Editing a nanobody against a plant phosphatase 5-like protein

The target was a serine/threonine-protein phosphatase 5-like protein from rosids, possibly a single domain of it: MLYCKGAAHKFTQAIELYTQAIELNDKNVVYYANRAFAHLRLEEYGSAIQDATKAIEVDPKYSKGYYRRGAAHLAMGKFKEALKDFQQVKKICPNDIDASKKLKEC

The starting binder was a nanobody of 122 residues: QVQLAESGGGLVQAGGSLRLSCAASGRLGSFNALGWFRQAPGKERDFVAGIVNSPGFAYYADSVKGRFTITRDNYKNTLYLQMDSLKPEDTAVYYCKGVKRVNGRTQKYAVWGQGTLVTVSS

Modelled complex:
């Protein structure tokens, strides 16, 4: 129990850091995408989808927004939604090997 | 309500340096995040640099990274922006901003300074 606290604590602190950064500047796609990643690592997939969607709204050409949302959908077994997101990653970055692997998993 | 007041703007040649100050009328440490924004003629107000509360993590717009340094002095209740290697593109009115959470509320509370003009000549 205490053994897992270190990793979860790190991601909880990252979420707070990016939350403060977003409160100051809500137009940076990287902060939303990074907060989504921290939520993914904590298996908080609903929050990850919410933040990844915000990243996409800030910059629709930022492929990591779609990647984070696709990863969350995939982890929840929402394969149709995950497929759409990873297809969008490939559209933006045709040579993204990680996105190609995720597409096959769908 | 805490007020913010910028100073230190002026005319400087390209390659030069300036330090901007943002004095708070109350406790600077009460803000969850503090930052600098700038508005060039005919453009929208853009983010320059920010510093979040604990542990004082600083972050920057790509256009100023490596040239500008944000620091906070809680003893003097002042936020600083050290601007080195200035370029004509840095010409703008610079604004200080602070953001504070209100306990038991869903709103964030933001304070802006009045701005200080920086002109960088070529």

Numbering is sequential along each chain, with no antibody scheme, and residues are the binder's unless marked as the target's. The site was mostly helical, combining nonpolar target L17, A21 and L24 with acidic target E16 and E23 and polar target Q20, N25 and Y31. All three binder loops (CDR1, CDR2 and CDR3) reached it, as did framework residues F37 and F47. All structures and outcomes here are predictions from a structural model, plausible but unverified by measurement. Each trial was built on and compared with the reference, the best design up to that point.

Trial 1 combined N32→R in CDR1 with V52→L in CDR2. N32 had only grazed target Q20 and E23, while V52 rested on target L17 and Q20. If these edits were made, binding would probably be improved, so the variant became the reference. R32 formed salt bridges with target E16 and E23, and L52 kept valine's partners. R101 lost its bridge to target E23, F57 left target L17, and Y59 lost a hydrogen bond to the backbone of target A21. A positive charge reaching both acids plausibly outweighed these losses, though neither edit was tested alone.

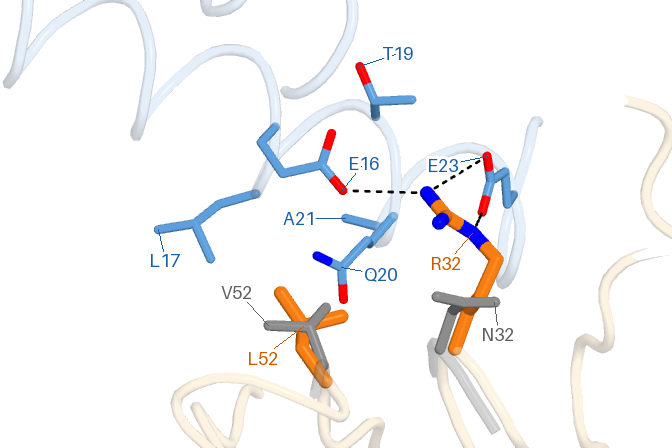
N32→R and V52→L near target E16, L17, Q20 and E23, with old side chains gray, new ones orange and target residues blue. Here and below, any dashes link polar atoms that lie close in one sampled model; some don't hold up in repeat predictions, and the text doesn't count them.

Trial 2 paired G35→S with L52→P. G35, in CDR1, had lain at the edge of target L24, and L52 against target L17 and Q20. The pair merited attention because it was predicted to impair binding, and it was dropped. The pose shifted, with S35 hydrogen-bonding to the backbone of target L24 and P52 hardly reaching the target. R32 lost target E16, and F37 left target L24 and N25. The new contacts apparently could not repay those surrendered.

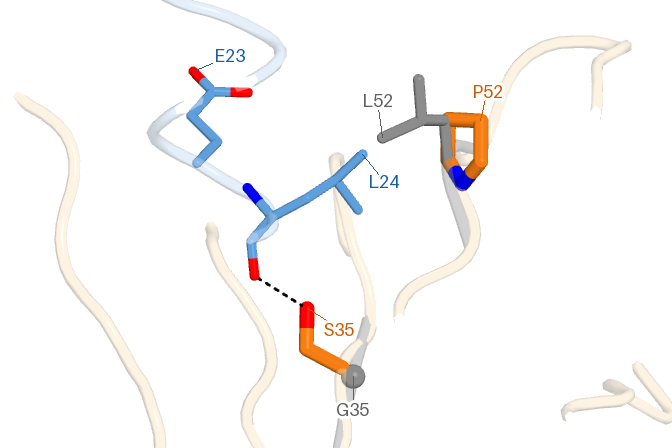
G35→S and L52→P near target E23 and L24, with the old binder laid onto the new pose.

Trial 3 made L34→M and G35→R, at neighbouring positions that only brushed target L24. Here is what the edits did in the model: they lowered affinity greatly, and were discarded. No reliable bound pose emerged. Arginine may have been too large for a space that had held no side chain.

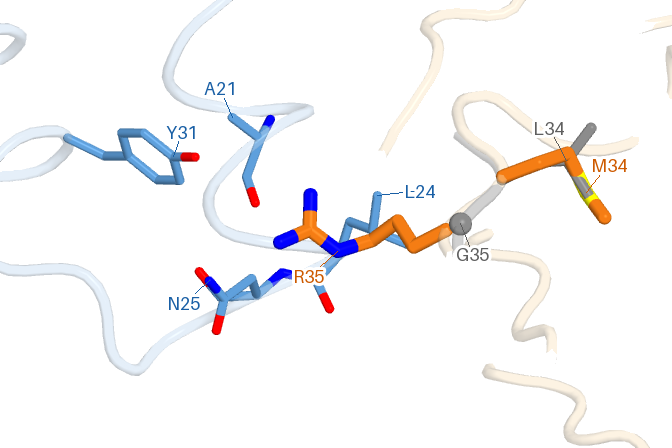
L34→M and G35→R laid onto the reference pose, near target A21, L24, N25 and Y31.

Trial 4 made G35→H alone, replacing the glycine beside target L24. Predicted binding after this edit was far worse than that of the reference, which stood. The binder could not be placed with confidence. Glycine's value probably lay in the room it left or the backbone shape it allowed, so a residue with little contact can still matter.

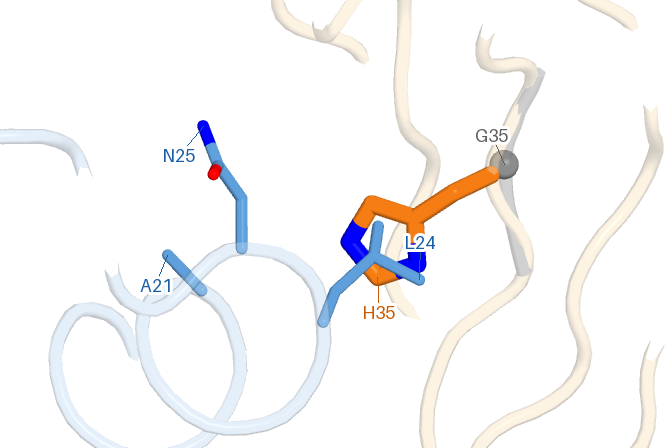
G35→H laid onto the reference pose, near target A21, L24 and N25.

Trial 5 joined G35→V, beside target L24, to L52→T, where leucine had covered target L17 and Q20. The combination was likely a large setback and was not kept. No dependable pose was found. Branched valine may have crowded position 35, while threonine offered less nonpolar surface at 52.

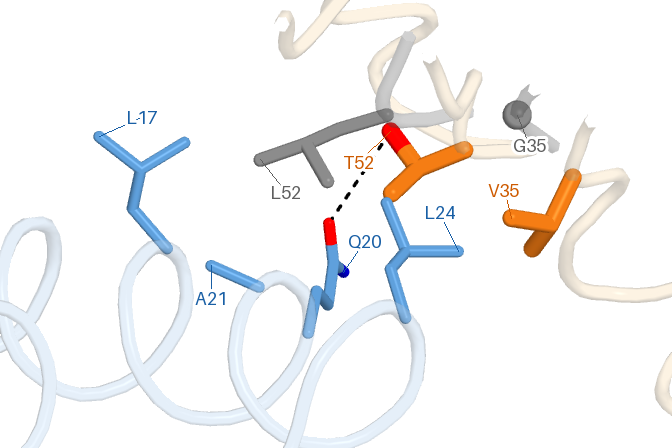
G35→V and L52→T with target L17, Q20, A21 and L24.

Trial 6 made L34→V and G35→P, both on the fringe of target L24. The variant lost much of its predicted affinity and was set aside. Its pose was too uncertain to interpret, but proline restricts the backbone where glycine frees it, and may have distorted the strand.

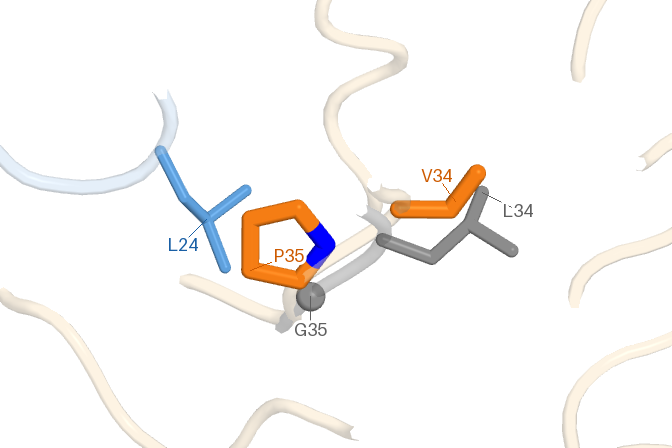
L34→V and G35→P laid onto the reference pose, beside target L24.

Trial 7 combined R32→Q with V99→I. R32 had bridged target E16 and E23, and V99, in CDR3, had leaned on target E23 and L24. With these edits, binding would probably be compromised, so the reference remained. I99 kept the same partners, but Q32 merely skimmed target Q20. Losing the charge pairs at 32 was the likelier cause, despite a new salt bridge from E44 to target K27.

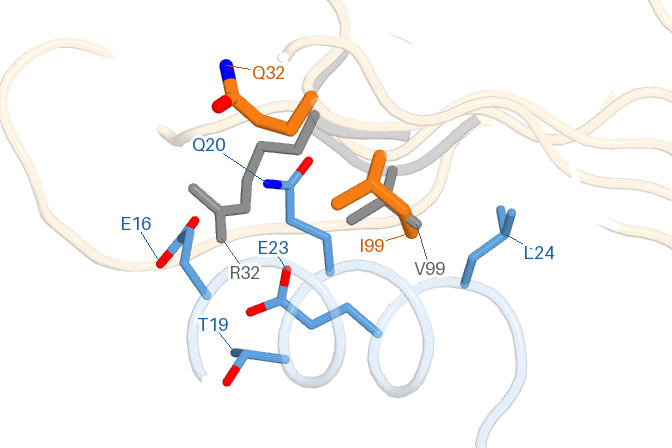
R32→Q and V99→I with target E16, Q20, E23 and L24.

Trial 8 paired Y59→N in CDR2 with K97→L in CDR3. Y59 had lain against target A21 and Y31, while K97 both pressed on target L24 and hydrogen-bonded to its backbone. The pair was instructive because it severely impaired modelled binding, and it was rejected. No trustworthy pose remained. Leucine's side chain cannot donate a hydrogen bond and asparagine lacks a ring, so either loss could have mattered.

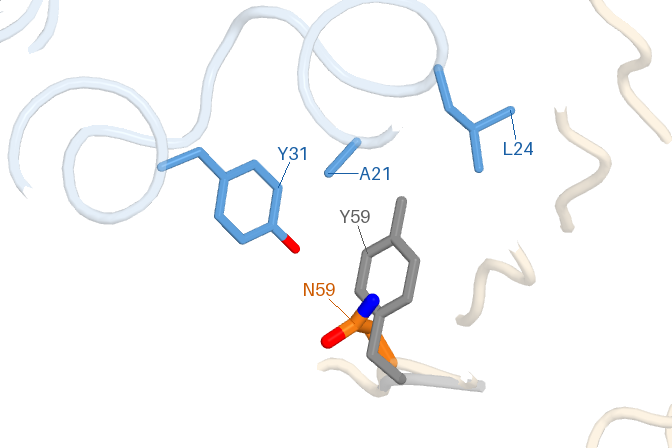
Y59→N laid onto the reference pose, near target A21, L24 and Y31.

Trial 9 made K97→D and K108→R in CDR3. K97 had held the backbone of target L24, and K108 had formed a salt bridge with target E23. The computed effect was a steep fall in affinity, and both lysines stayed. The model settled on no clear pose. Since arginine preserves charge, suspicion fell mainly on aspartate, a short, negative side chain ill suited to a backbone carbonyl near an acidic patch.

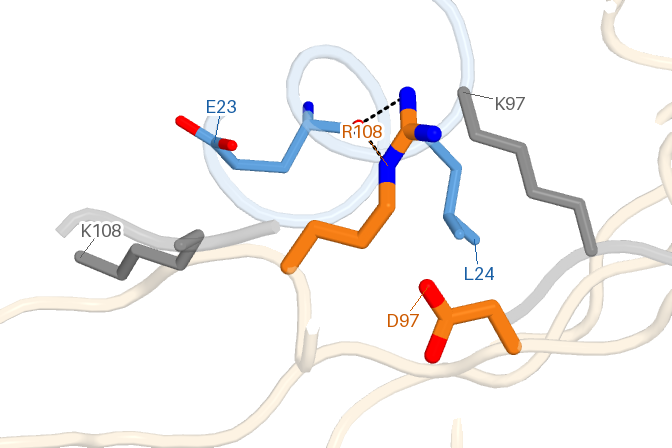
K97→D and K108→R with target E23 and L24.

Trial 10 made Y59→S and K97→V, replacing the ring on target A21 and Y31 and the lysine on target L24. Binding afterward was predicted to be far weaker than that of the reference, which was retained. Again no reliable pose appeared. Each replacement of K97 had removed its long hydrogen-bond donor, a plausible common cause, though each came with a second edit.

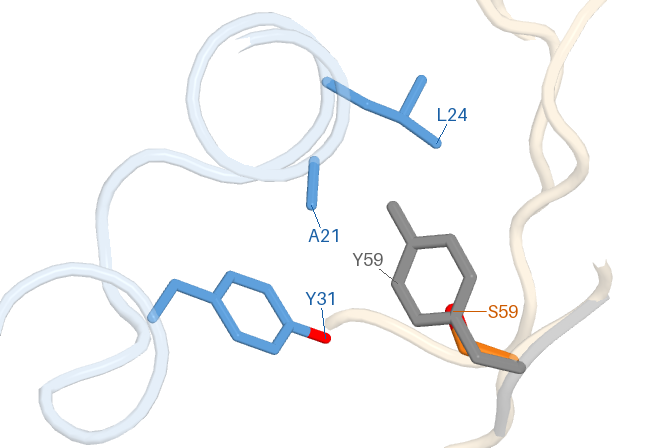
Y59→S laid onto the reference pose, near target A21, L24 and Y31.

Trial 11 made S54→R in CDR2, where serine had scarcely met target L17 and Q20. The edit was likely a wash and was not adopted. R54 hydrogen-bonded to target Q20 through its own backbone, which suggested that the long charged side chain had found nothing useful to do.

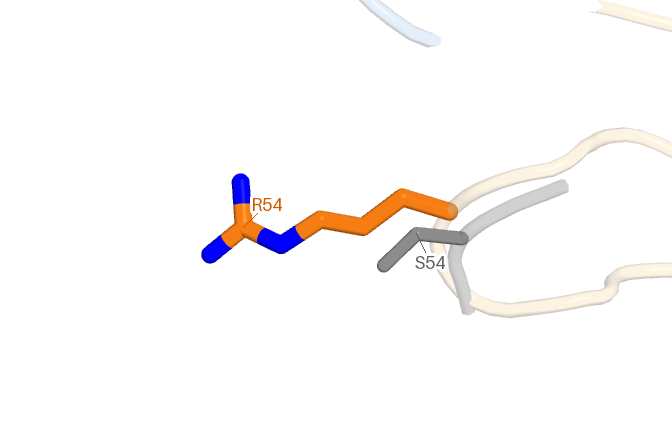
S54→R, with no target residue close enough to be drawn.

Trial 12 made P55→F, replacing a CDR2 proline in faint contact with target L17. The variant gained predicted affinity and became the reference. F55 spread over target E16, L17 and Q20. Nearby, L52 reached target A21, S54 hydrogen-bonded to target Q20 and F57 regained target L17, although Y59 drew back from target A21 and Y31. The broad ring probably buried helix surface that proline had left exposed.

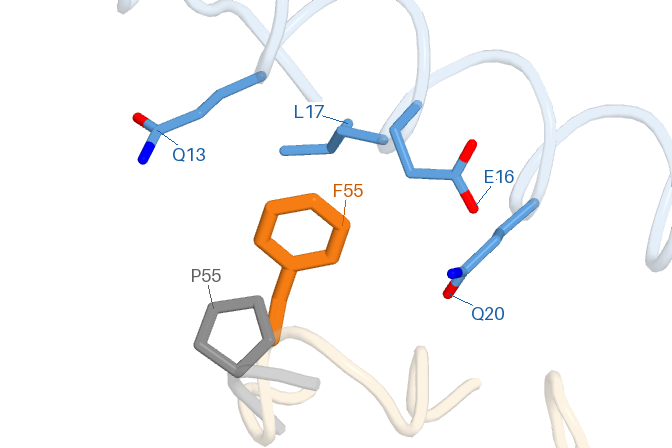
P55→F with target Q13, E16, L17 and Q20.

Trial 13 combined L52→Y with F55→Y. L52 had contacted target L17, Q20 and A21, and F55 target E16, L17 and Q20. If both edits were made, binding would probably be badly compromised, so neither was kept. Y52 lay on target Q20, A21 and L24, Y55 retained only target L17, and S54 lost its hydrogen bond, though Y59 recovered target A21 and Y31. Two bulkier, more polar residues may have fitted poorly, but the contacts did not fully explain so large a loss.

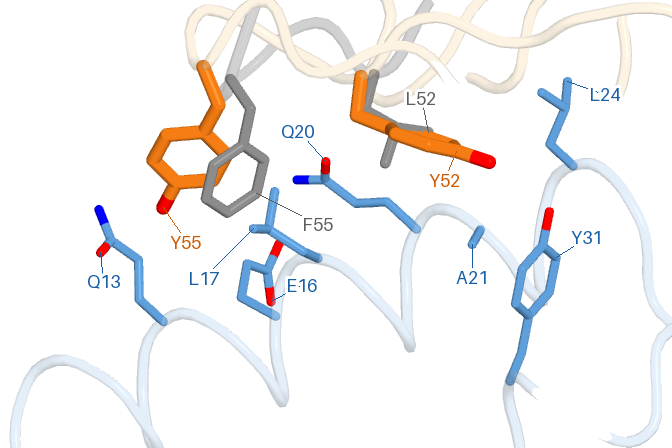
L52→Y and F55→Y with target E16, L17, Q20, A21 and L24.

Trial 14 made A33→G and L34→F in CDR1. A33 had sat against target L24, which L34 only grazed. These edits deserved a look because they weakened predicted binding, and they were dropped. Neither new residue made much contact with target L24, and F55 lost target E16 and L17. Removing alanine's methyl group may have left a gap, or the larger F34 may have displaced the loops.

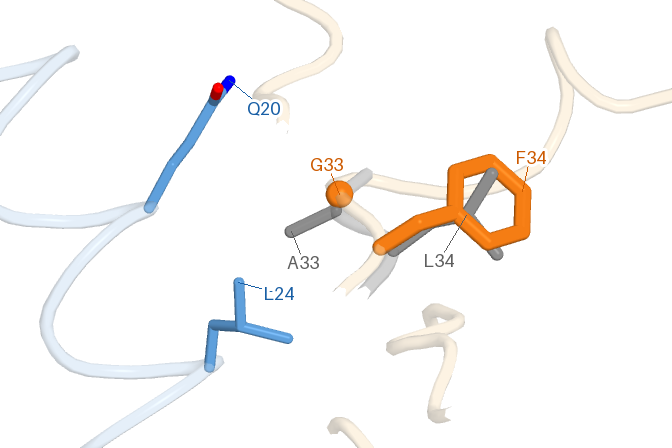
A33→G and L34→F with target Q20 and L24.

Trial 15 made L34→T alone, at the margin of target L24. In the model, this left affinity about unchanged, and leucine was retained. T34 remained marginal, while E44 gained a salt bridge to target K27 without evident benefit. This tolerance hinted that the earlier losses involving position 34 owed more to the accompanying edits.

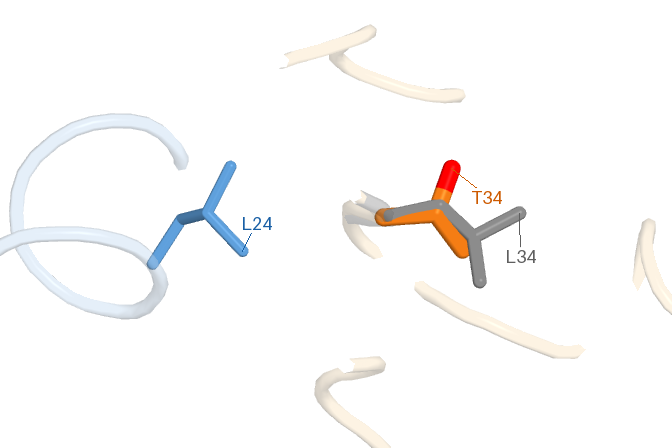
L34→T beside target L24.

Trial 16 made F57→I in CDR2, where the ring had rested on target L17. Predicted binding after the edit was on par with that of the reference, which stayed. I57 only brushed target L2 and L17. The ring's contact seemed dispensable, perhaps because L52 and F55 already covered target L17.

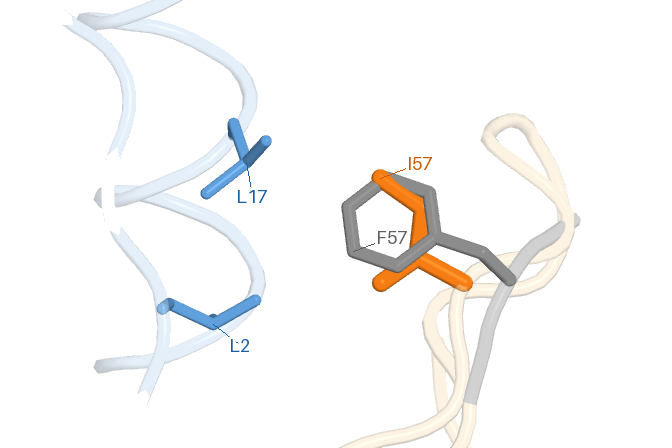
F57→I with target L2 and L17.

Trial 17 paired Y59→R with K108→Y. Y59 now made only light contact with target A21, L24 and Y31, while K108 bridged to target E23. The pair was likely a setback and was not carried forward. R59 lay against target Y31, and Y108 touched target E23 without pairing charges, although R101 regained its bridge to that acid. Removing a charge beside an acid, or adding one beside a largely nonpolar patch, could each have been costly.

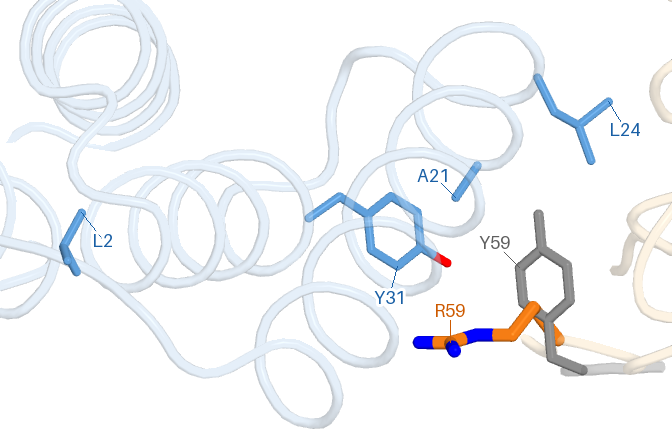
Y59→R with target L2, A21, L24 and Y31.

Trial 18 combined N53→I with Y59→F in CDR2. N53 had just reached target Q20, and Y59 sat loosely by target A21, L24 and Y31. The variant gained affinity in the model and became the reference. I53 made no lasting target contact, whereas F59 settled onto target A21, L24 and Y31. R32 added target Q20 and F47 added target L24, while L52 left target A21, F57 left target L17 and S54 lost its hydrogen bond. Removing the hydroxyl may have let the ring sit closer, but an indirect effect of I53 could not be excluded.

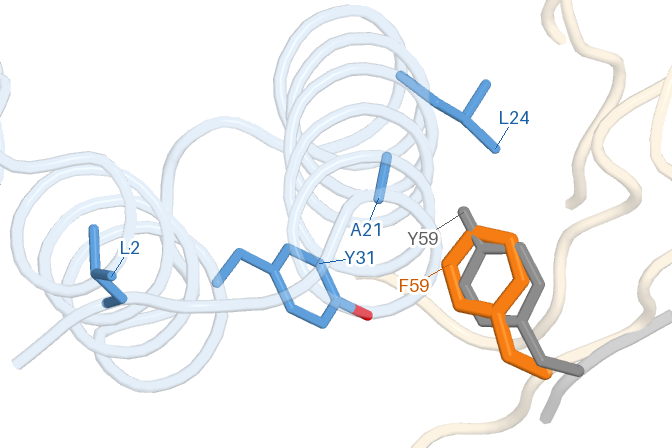
Y59→F with target L2, A21, L24 and Y31.

The best design overall carried N32→R, V52→L, N53→I, P55→F and Y59→F. Its interface was modelled with confidence, and it was predicted to bind far better than the starting nanobody. Its sequence was: QVQLAESGGGLVQAGGSLRLSCAASGRLGSFRALGWFRQAPGKERDFVAGILISFGFAFYADSVKGRFTITRDNYKNTLYLQMDSLKPEDTAVYYCKGVKRVNGRTQKYAVWGQGTLVTVSS

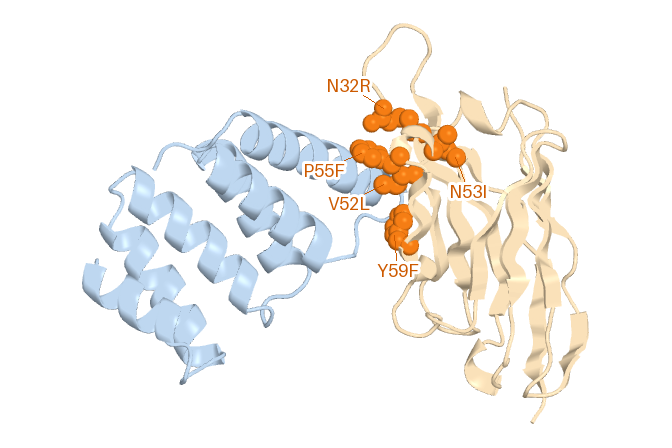
The final complex, with the target pale blue, the binder pale orange and side chains that differ from the start as orange spheres.

The predictions favor a binder that covers the target's nonpolar helical face and meets the adjoining acids with positive charge. Arginine at 32 paired with target E16 and E23, and lysine at 108 with target E23. Leucine at 52 and phenylalanine at 55 covered target L17 and Q20, with P55→F the only gain traced to a single edit. Phenylalanine at 59 suited the patch formed by target A21, L24 and Y31. Target L24 was the centre of the interface, further enclosed by nonpolar A33, F37, F47 and V99 and held at its backbone by K97.

The predictions also favor keeping glycine at 35, where even serine accompanied a loss and every larger residue a severe one. On the weaker evidence of paired edits, they argue against replacing K97, removing the charge at 32 or 108, trimming A33, putting proline or threonine at 52, placing tyrosines at both 52 and 55, or trading the ring at 59 for a polar or charged side chain. Positions 34, 54 and 57 each tolerated the single edit tried there, but offered no predicted gain.